Biochemist: The target is an Ig-like domain-containing protein from Dikarya, possibly a single domain of it, with this sequence: MSPTKEPFTITASPSTDIWRKPPTTDAFNAPTNMASVVPLTSFLSSKITFSLPCKYRYDQGGLLLHLTKAGSKDRWLKTGVEFYNGKPFVSTVGCDNFADWSIYPTGLDPSEDVEVTVEVRREGDENGKGLWVYWIKGEERIPLREVAWFFADEEDWNIGVGAMACRPAKAEATNGESLDVKFWDFELKQN

The starting minibinder, our first reference, is: MTREEIVEDAAEEVAEVIKKKGMEKTASYDQMYALVMHYARQHNVELSKEEIEEIIKKVKEKLAQ

Co-folded model of the target and the binder:
């Protein structure tokens, strides 16, 4: 059970993102709130709810999983809402060597704050284990994608579990405005 | 920033995160290590093993105050 359900806000300045596209881009300068760091082997699932006031292209808020191992390039996954082509999508990016982006339409009205709950879970079957990403929509758990590499060599890794917000648009495009994303109901389950 | 300034800034930031979460007495070495590595990524800096250990030592000192 997560020790905190207290609401919090992350404020993202312009020109902030989490994205890796070698050789040109390896950004991780977005503000975060790292709620817990645990061995990857103990991680079972996490869930968070947030409210995103979409305004500029690529505005984002959601869950961040940050994998670290001494002497190795970090890996990560972000999942939440991303404002793209004037619409809010549930967005997932898994990143080992390259960011791998998928989006799913929300159908929500971006003129209002966009409220979404996302969940990530350790799952497995006869084909192996992986991380599954869900959009929680009332009682419905909508499967979005599997990240098959996530638990590879898991004995060697730690996972930071928390939240992030990004405003990739430049200061001149946004008149320097920051993005405030409100979060609540953080949950982390471990062995 | 100089290396000494990076070490101090990282220690300040990591200690503040730990304090805000009420973990002054419970944060493990591994948790501090992961937070230091997170800092390094956010600030686009590479840290030596010696620098990471110095940062963690300073974090512990700041939490004891």

Structural biologist: Every structure and every change in binding discussed here is a computational prediction, unconfirmed by measurement.

Biochemist: What does Ala34His do in the binder's second helix?

Structural biologist: It is predicted to impair binding severely. In the reference, the small methyl group of Ala34 rests against the target's Val37. The mutant has no reliable bound model, so the histidine's contacts are unknown, but a polar ring may be too bulky for that spot.

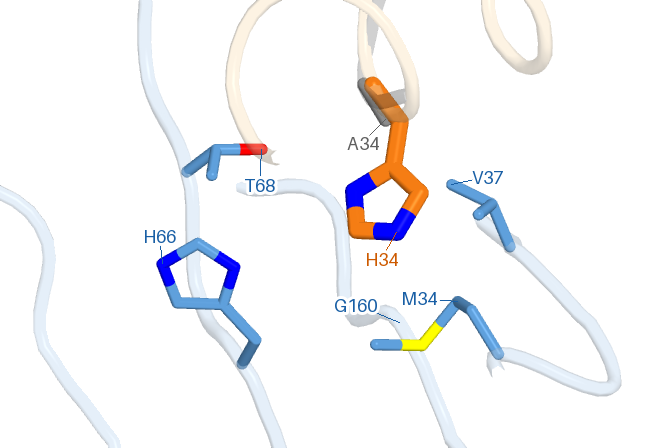
Ala34His overlaid on the reference pose near target Met34, Val37, His66 and Thr68, with the old side chain in gray, the new one in orange and target residues in blue. Dashes in these pictures mark polar contacts in a single prediction; the text follows the consensus of the predictions, so the two can differ.

Biochemist: And His38Thr, one turn along that helix?

Structural biologist: That is a large predicted loss. Binder His38 nestles among target Phe28, Thr32, Met34 and His66, and hydrogen-bonds to Thr32 and His66. The mutant cannot be placed with confidence. Threonine can also hydrogen-bond, but it probably lacks the reach and the flat surface of the imidazole ring.

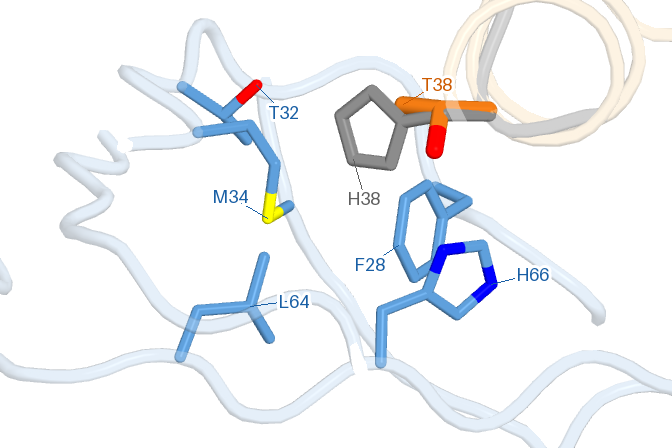
His38Thr overlaid on the reference pose, with target Phe28, Thr32, Met34 and His66.

Biochemist: How does Arg41Met fare?

Structural biologist: It is expected to be a much weaker binder. Arg41, also in helix 2, forms salt bridges with target Asp26 and Asp74 and lies against Phe28, His66 and Asp74. Methionine is long but neutral, and its complex is uncertain. I infer that pairing with the aspartates matters more than any repulsion from the target's nearby Arg20.

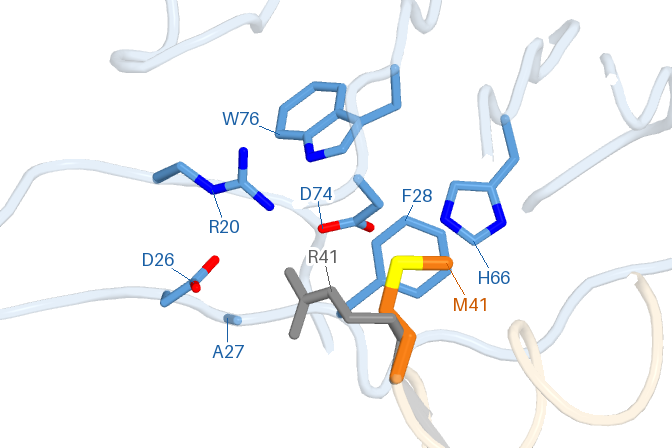
Arg41Met overlaid on the reference pose, with target Arg20, Asp26, Phe28, His66 and Asp74.

Biochemist: What about Asp30Phe, early in helix 2?

Structural biologist: The change is predicted to be highly damaging. Binder Asp30 only grazes target Val37, and no dependable arrangement emerges with phenylalanine. So faint a contact does not explain a loss of this size.

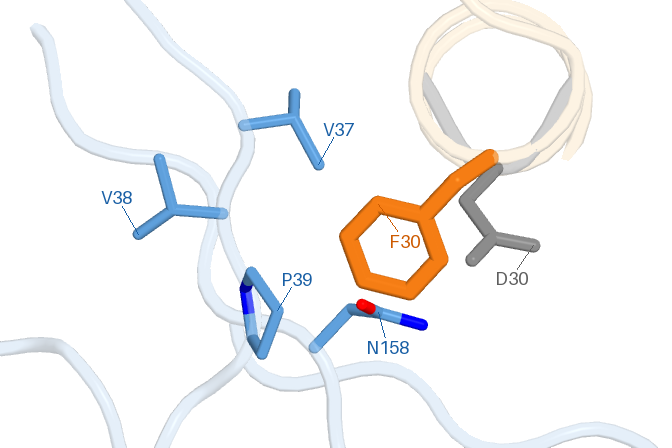
Asp30Phe overlaid on the reference pose, with target Val37, Val38, Pro39 and Asn158.

Biochemist: Lys49Glu reverses a charge in helix 3. What happens?

Structural biologist: It is predicted to be tolerated, with binding about the same. Binder Lys49 has no lasting contact with the target, and the glutamate just brushes the loop at target Ala70 and Gly71. Elsewhere, binder Lys21 loses a hydrogen bond to the backbone of target Met34. Position 49 seems too peripheral for its charge to matter much, and the reference keeps lysine.

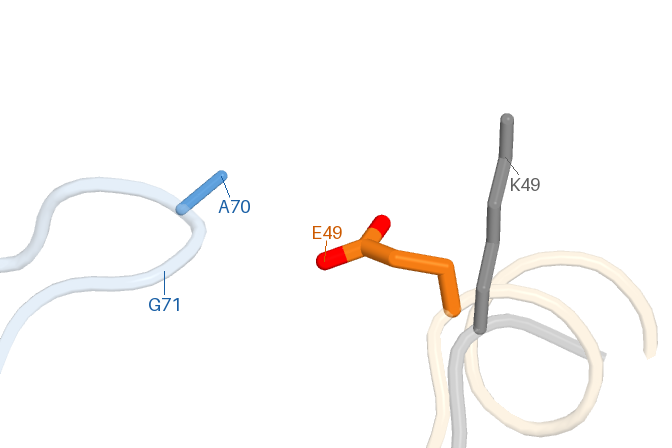
Lys49Glu beside target Ala70 and Gly71.

Biochemist: Back at position 38, what does His38Ala give?

Structural biologist: It is expected to hurt badly, and the bound arrangement is again unclear. Alanine can neither hydrogen-bond to target Thr32 and His66 nor cover Phe28 and Met34 as a ring does. Since alanine favors helices, this loss and the one with threonine more likely reflect the missing histidine contacts than a weakened helix.

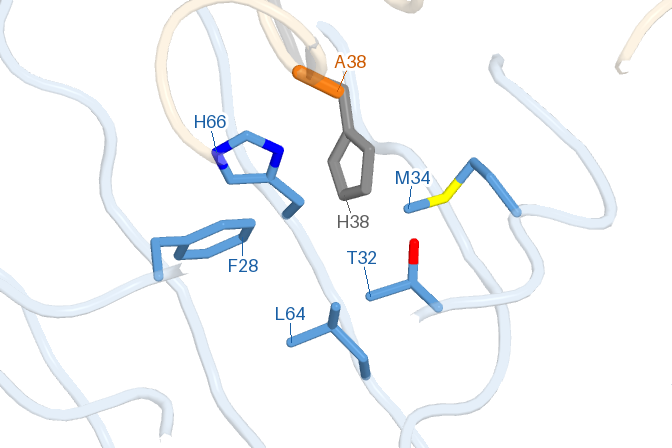
His38Ala overlaid on the reference pose, with target Phe28, Thr32, Met34 and His66.

Biochemist: What is the outcome for Tyr33Asn?

Structural biologist: A large loss is predicted. Tyr33, in the binder's second helix, leans against Ala70 in a target loop. Asparagine is shorter and more polar, so it may fail to cover that small nonpolar side chain, though the mutant's model is too uncertain to show this.

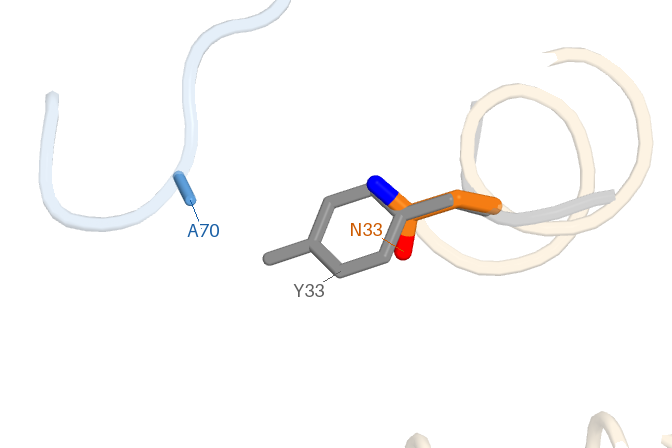
Tyr33Asn overlaid on the reference pose, with target Ala70.

Biochemist: And Gln31Tyr, in the same helix?

Structural biologist: It is predicted to impair binding sharply. Binder Gln31 lies against Val37 on a target strand, and the mutant finds no convincing position on the target. A flexible glutamine can adapt to the strand's surface, whereas a broad, rigid ring may not fit.

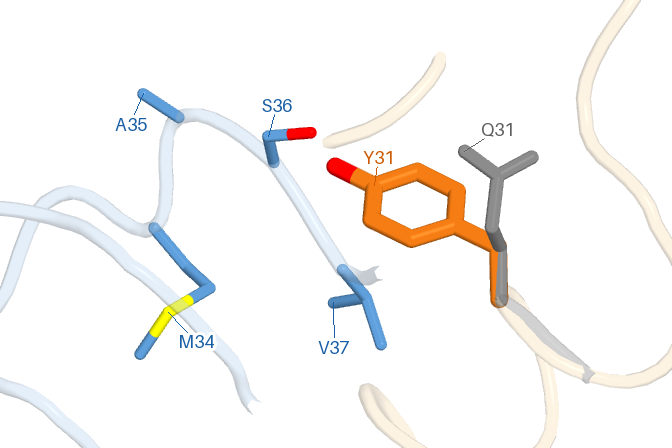
Gln31Tyr overlaid on the reference pose, with target Met34, Ala35, Ser36 and Val37.

Biochemist: How does Tyr33Thr compare with the reference?

Structural biologist: It is expected to bind far more weakly, and its placement is unresolved. Like asparagine, threonine is much smaller than tyrosine and may fall short of target Ala70. Its branching close to the backbone also suits a helix poorly.

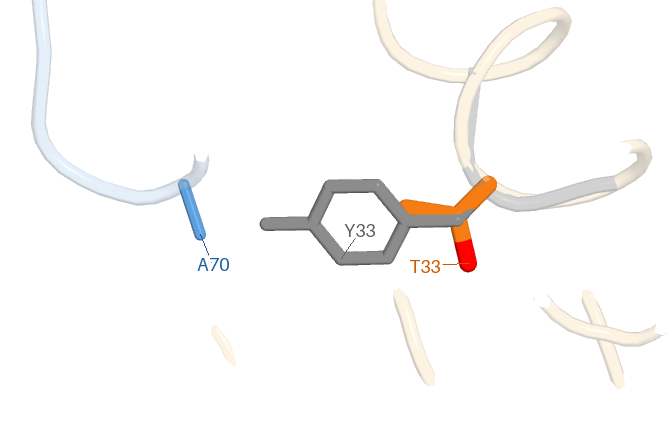
Tyr33Thr overlaid on the reference pose, with target Ala70.

Biochemist: What does Asp30Thr do?

Structural biologist: It too is predicted to be very damaging, with no trustworthy complex. Threonine is close to aspartate in size, so bulk cannot account for both this result and the phenylalanine one. The light touch on target Val37 explains neither. Both remove a negative charge near the start of a helix, where it is often stabilizing, but that reason is a guess.

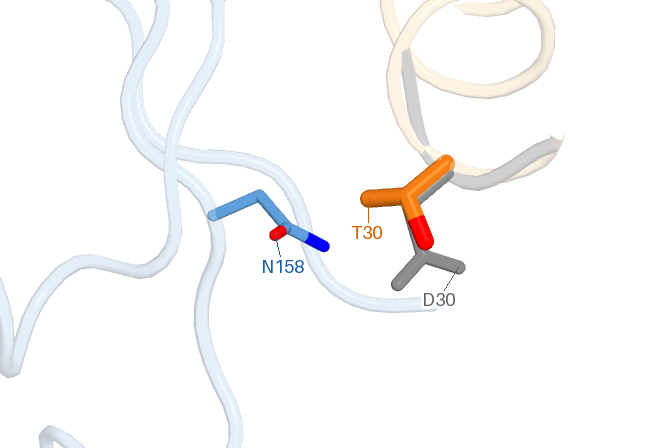
Asp30Thr overlaid on the reference pose, with target Asn158.

Biochemist: And a hydrophobic residue at position 33, Tyr33Ile?

Structural biologist: That is expected to hurt greatly. Isoleucine might seem a reasonable partner for target Ala70, yet the mutant has no well-defined binding mode. Hydrophobicity alone apparently does not replace the tyrosine, whose length or flat ring may be what counts.

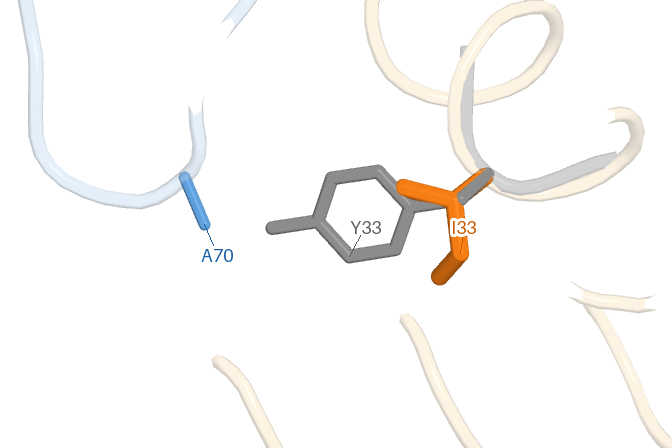
Tyr33Ile overlaid on the reference pose, with target Ala70.

Biochemist: What comes of Leu35Phe, in the middle of helix 2?

Structural biologist: It is predicted to be tolerated, with no clear gain or loss. Binder Leu35 has no consistent target contact in the reference, while phenylalanine reaches target Val37. Meanwhile, binder Gln42 gives up its packing against target Phe28 and gains a hydrogen bond to that residue's backbone. An added contact need not mean a better design, and leucine stays.

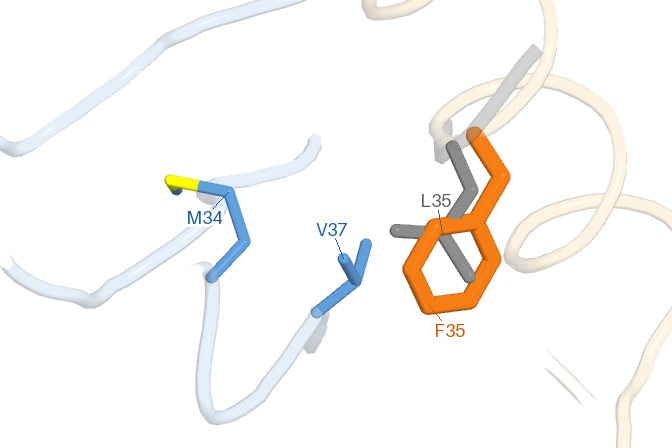
Leu35Phe beside target Met34 and Val37.

Biochemist: Next door, how does Ala34Trp fare?

Structural biologist: It is a large predicted loss, and the mutant cannot be positioned reliably. Tryptophan puts the largest side chain where a methyl group meets target Val37. Taken with the histidine result, this suggests the space is too tight for a ring, whether polar or mostly hydrophobic.

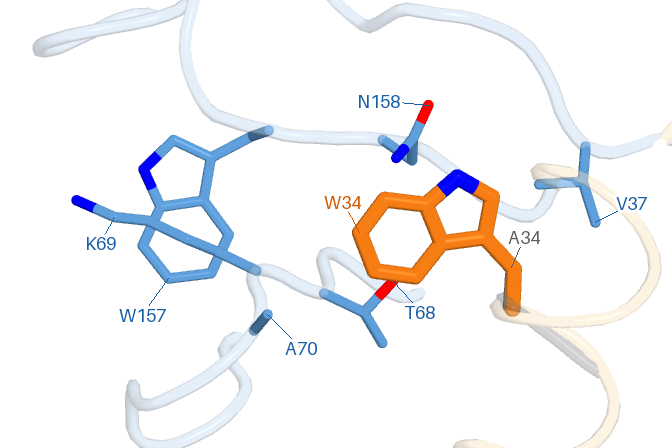
Ala34Trp overlaid on the reference pose, with target Val37, Thr68, Ala70, Trp157 and Asn158.

Biochemist: What about Tyr33Arg?

Structural biologist: It is expected to be a far weaker binder, again without a credible bound model. Arginine has the length to reach target Ala70, but it is flexible and charged. Asparagine, threonine, isoleucine and arginine all lack an aromatic ring, so I infer that the ring matters, either against Ala70 or within the binder's own fold.

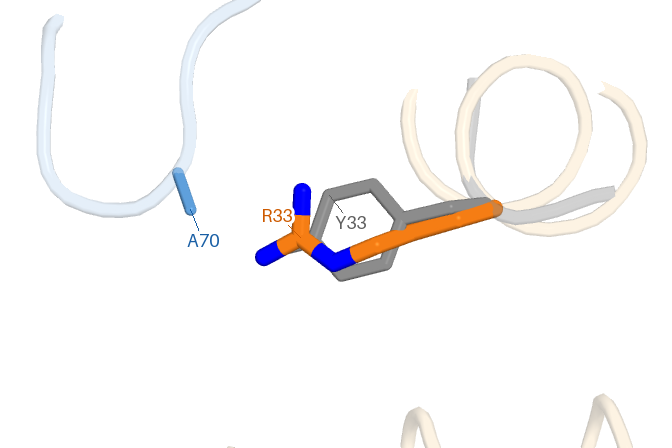
Tyr33Arg overlaid on the reference pose, with target Ala70.

Biochemist: And Tyr39Trp, further along helix 2?

Structural biologist: It is predicted to improve binding. Neither the tyrosine nor the tryptophan makes a persistent contact with the target, so the interface contacts do not explain the gain. The larger ring might help hold the binder's helices in shape, but that is speculation. This mutant becomes the reference.

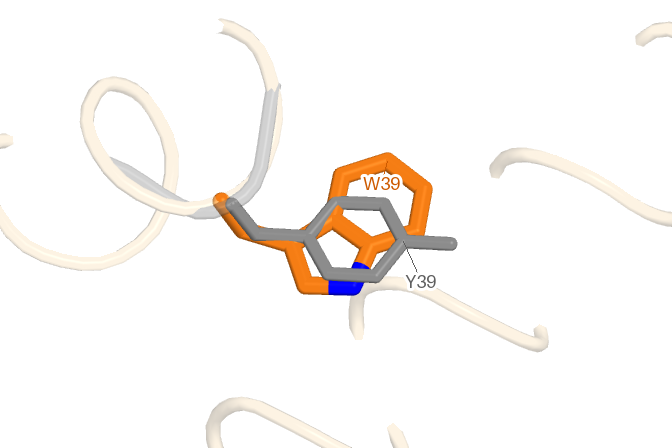
Tyr39Trp, with no target residue close enough to be drawn.

Biochemist: On that background, what does Lys21Leu do in helix 1?

Structural biologist: It is predicted to be strongly advantageous. Binder Lys21 hydrogen-bonds to target Asn33 and rests on target Ala35. Leucine keeps the Ala35 contact, and the neighboring binder Lys20 takes over the hydrogen bond to Asn33. Binder Met37 loses its contact with target Thr68. A compact nonpolar side chain probably suits the alanine better than a charged one, especially when a neighbor supplies the polar bond. The change is carried forward.

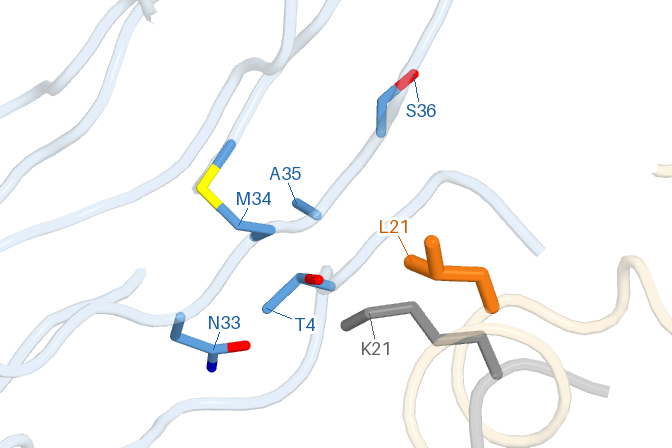
Lys21Leu beside target Asn33, Met34, Ala35 and Ser36.

Biochemist: Which design is best overall?

Structural biologist: The one combining Tyr39Trp and Lys21Leu. It is predicted to bind far better than the starting design, and its interface is modelled with confidence. Its sequence is: MTREEIVEDAAEEVAEVIKKLGMEKTASYDQMYALVMHWARQHNVELSKEEIEEIIKKVKEKLAQ

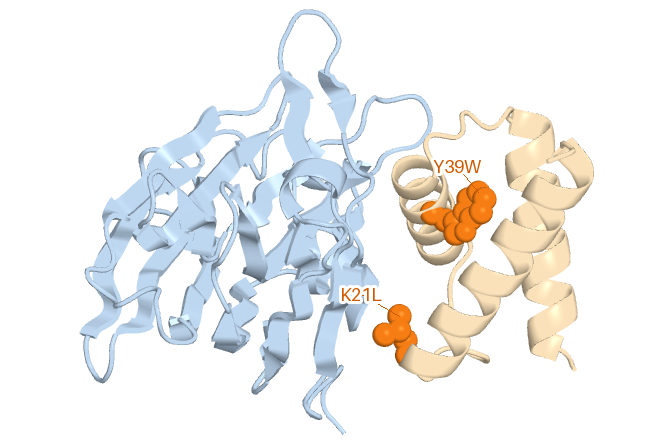
The whole final complex, with the target in pale blue, the binder in pale orange and the side chains that differ from the start as orange spheres.

Biochemist: So what does this target want from a binder?

Structural biologist: The predictions favor an interface carried mainly by helix 2. At binder position 38 they favor histidine, fitted among target Phe28, Thr32, Met34 and His66 and hydrogen-bonded to Thr32 and His66. At 41 they favor a positive side chain, here arginine, paired with target Asp26 and Asp74. Tyrosine is preferred at 33, against target Ala70, and glutamine at 31, where in the final model it both touches target Val37 and hydrogen-bonds to its backbone. Binder Gln42 adds packing against target Phe28 and hydrogen bonds to Thr32 and the Ala30 backbone, although no mutant tests it.

On helix 1, the predictions favor nonpolar leucine at 21 against target Ala35, with Lys20 serving target Asn33. They also prefer Trp39 and Asp30, for reasons the contacts leave open. There is some freedom at 35, where leucine, which reaches target Val37 in the final model, and phenylalanine fare alike, and at 49, where either charge is tolerated.

What they disfavor is crowding the surface around target Val37 with rings at binder positions 31 or 34, shrinking His38, removing the charge of Arg41 or Asp30, and replacing Tyr33 with a nonaromatic residue. Those mutants lack reliable bound models, so the predicted preferences are firmer than the explanations for them.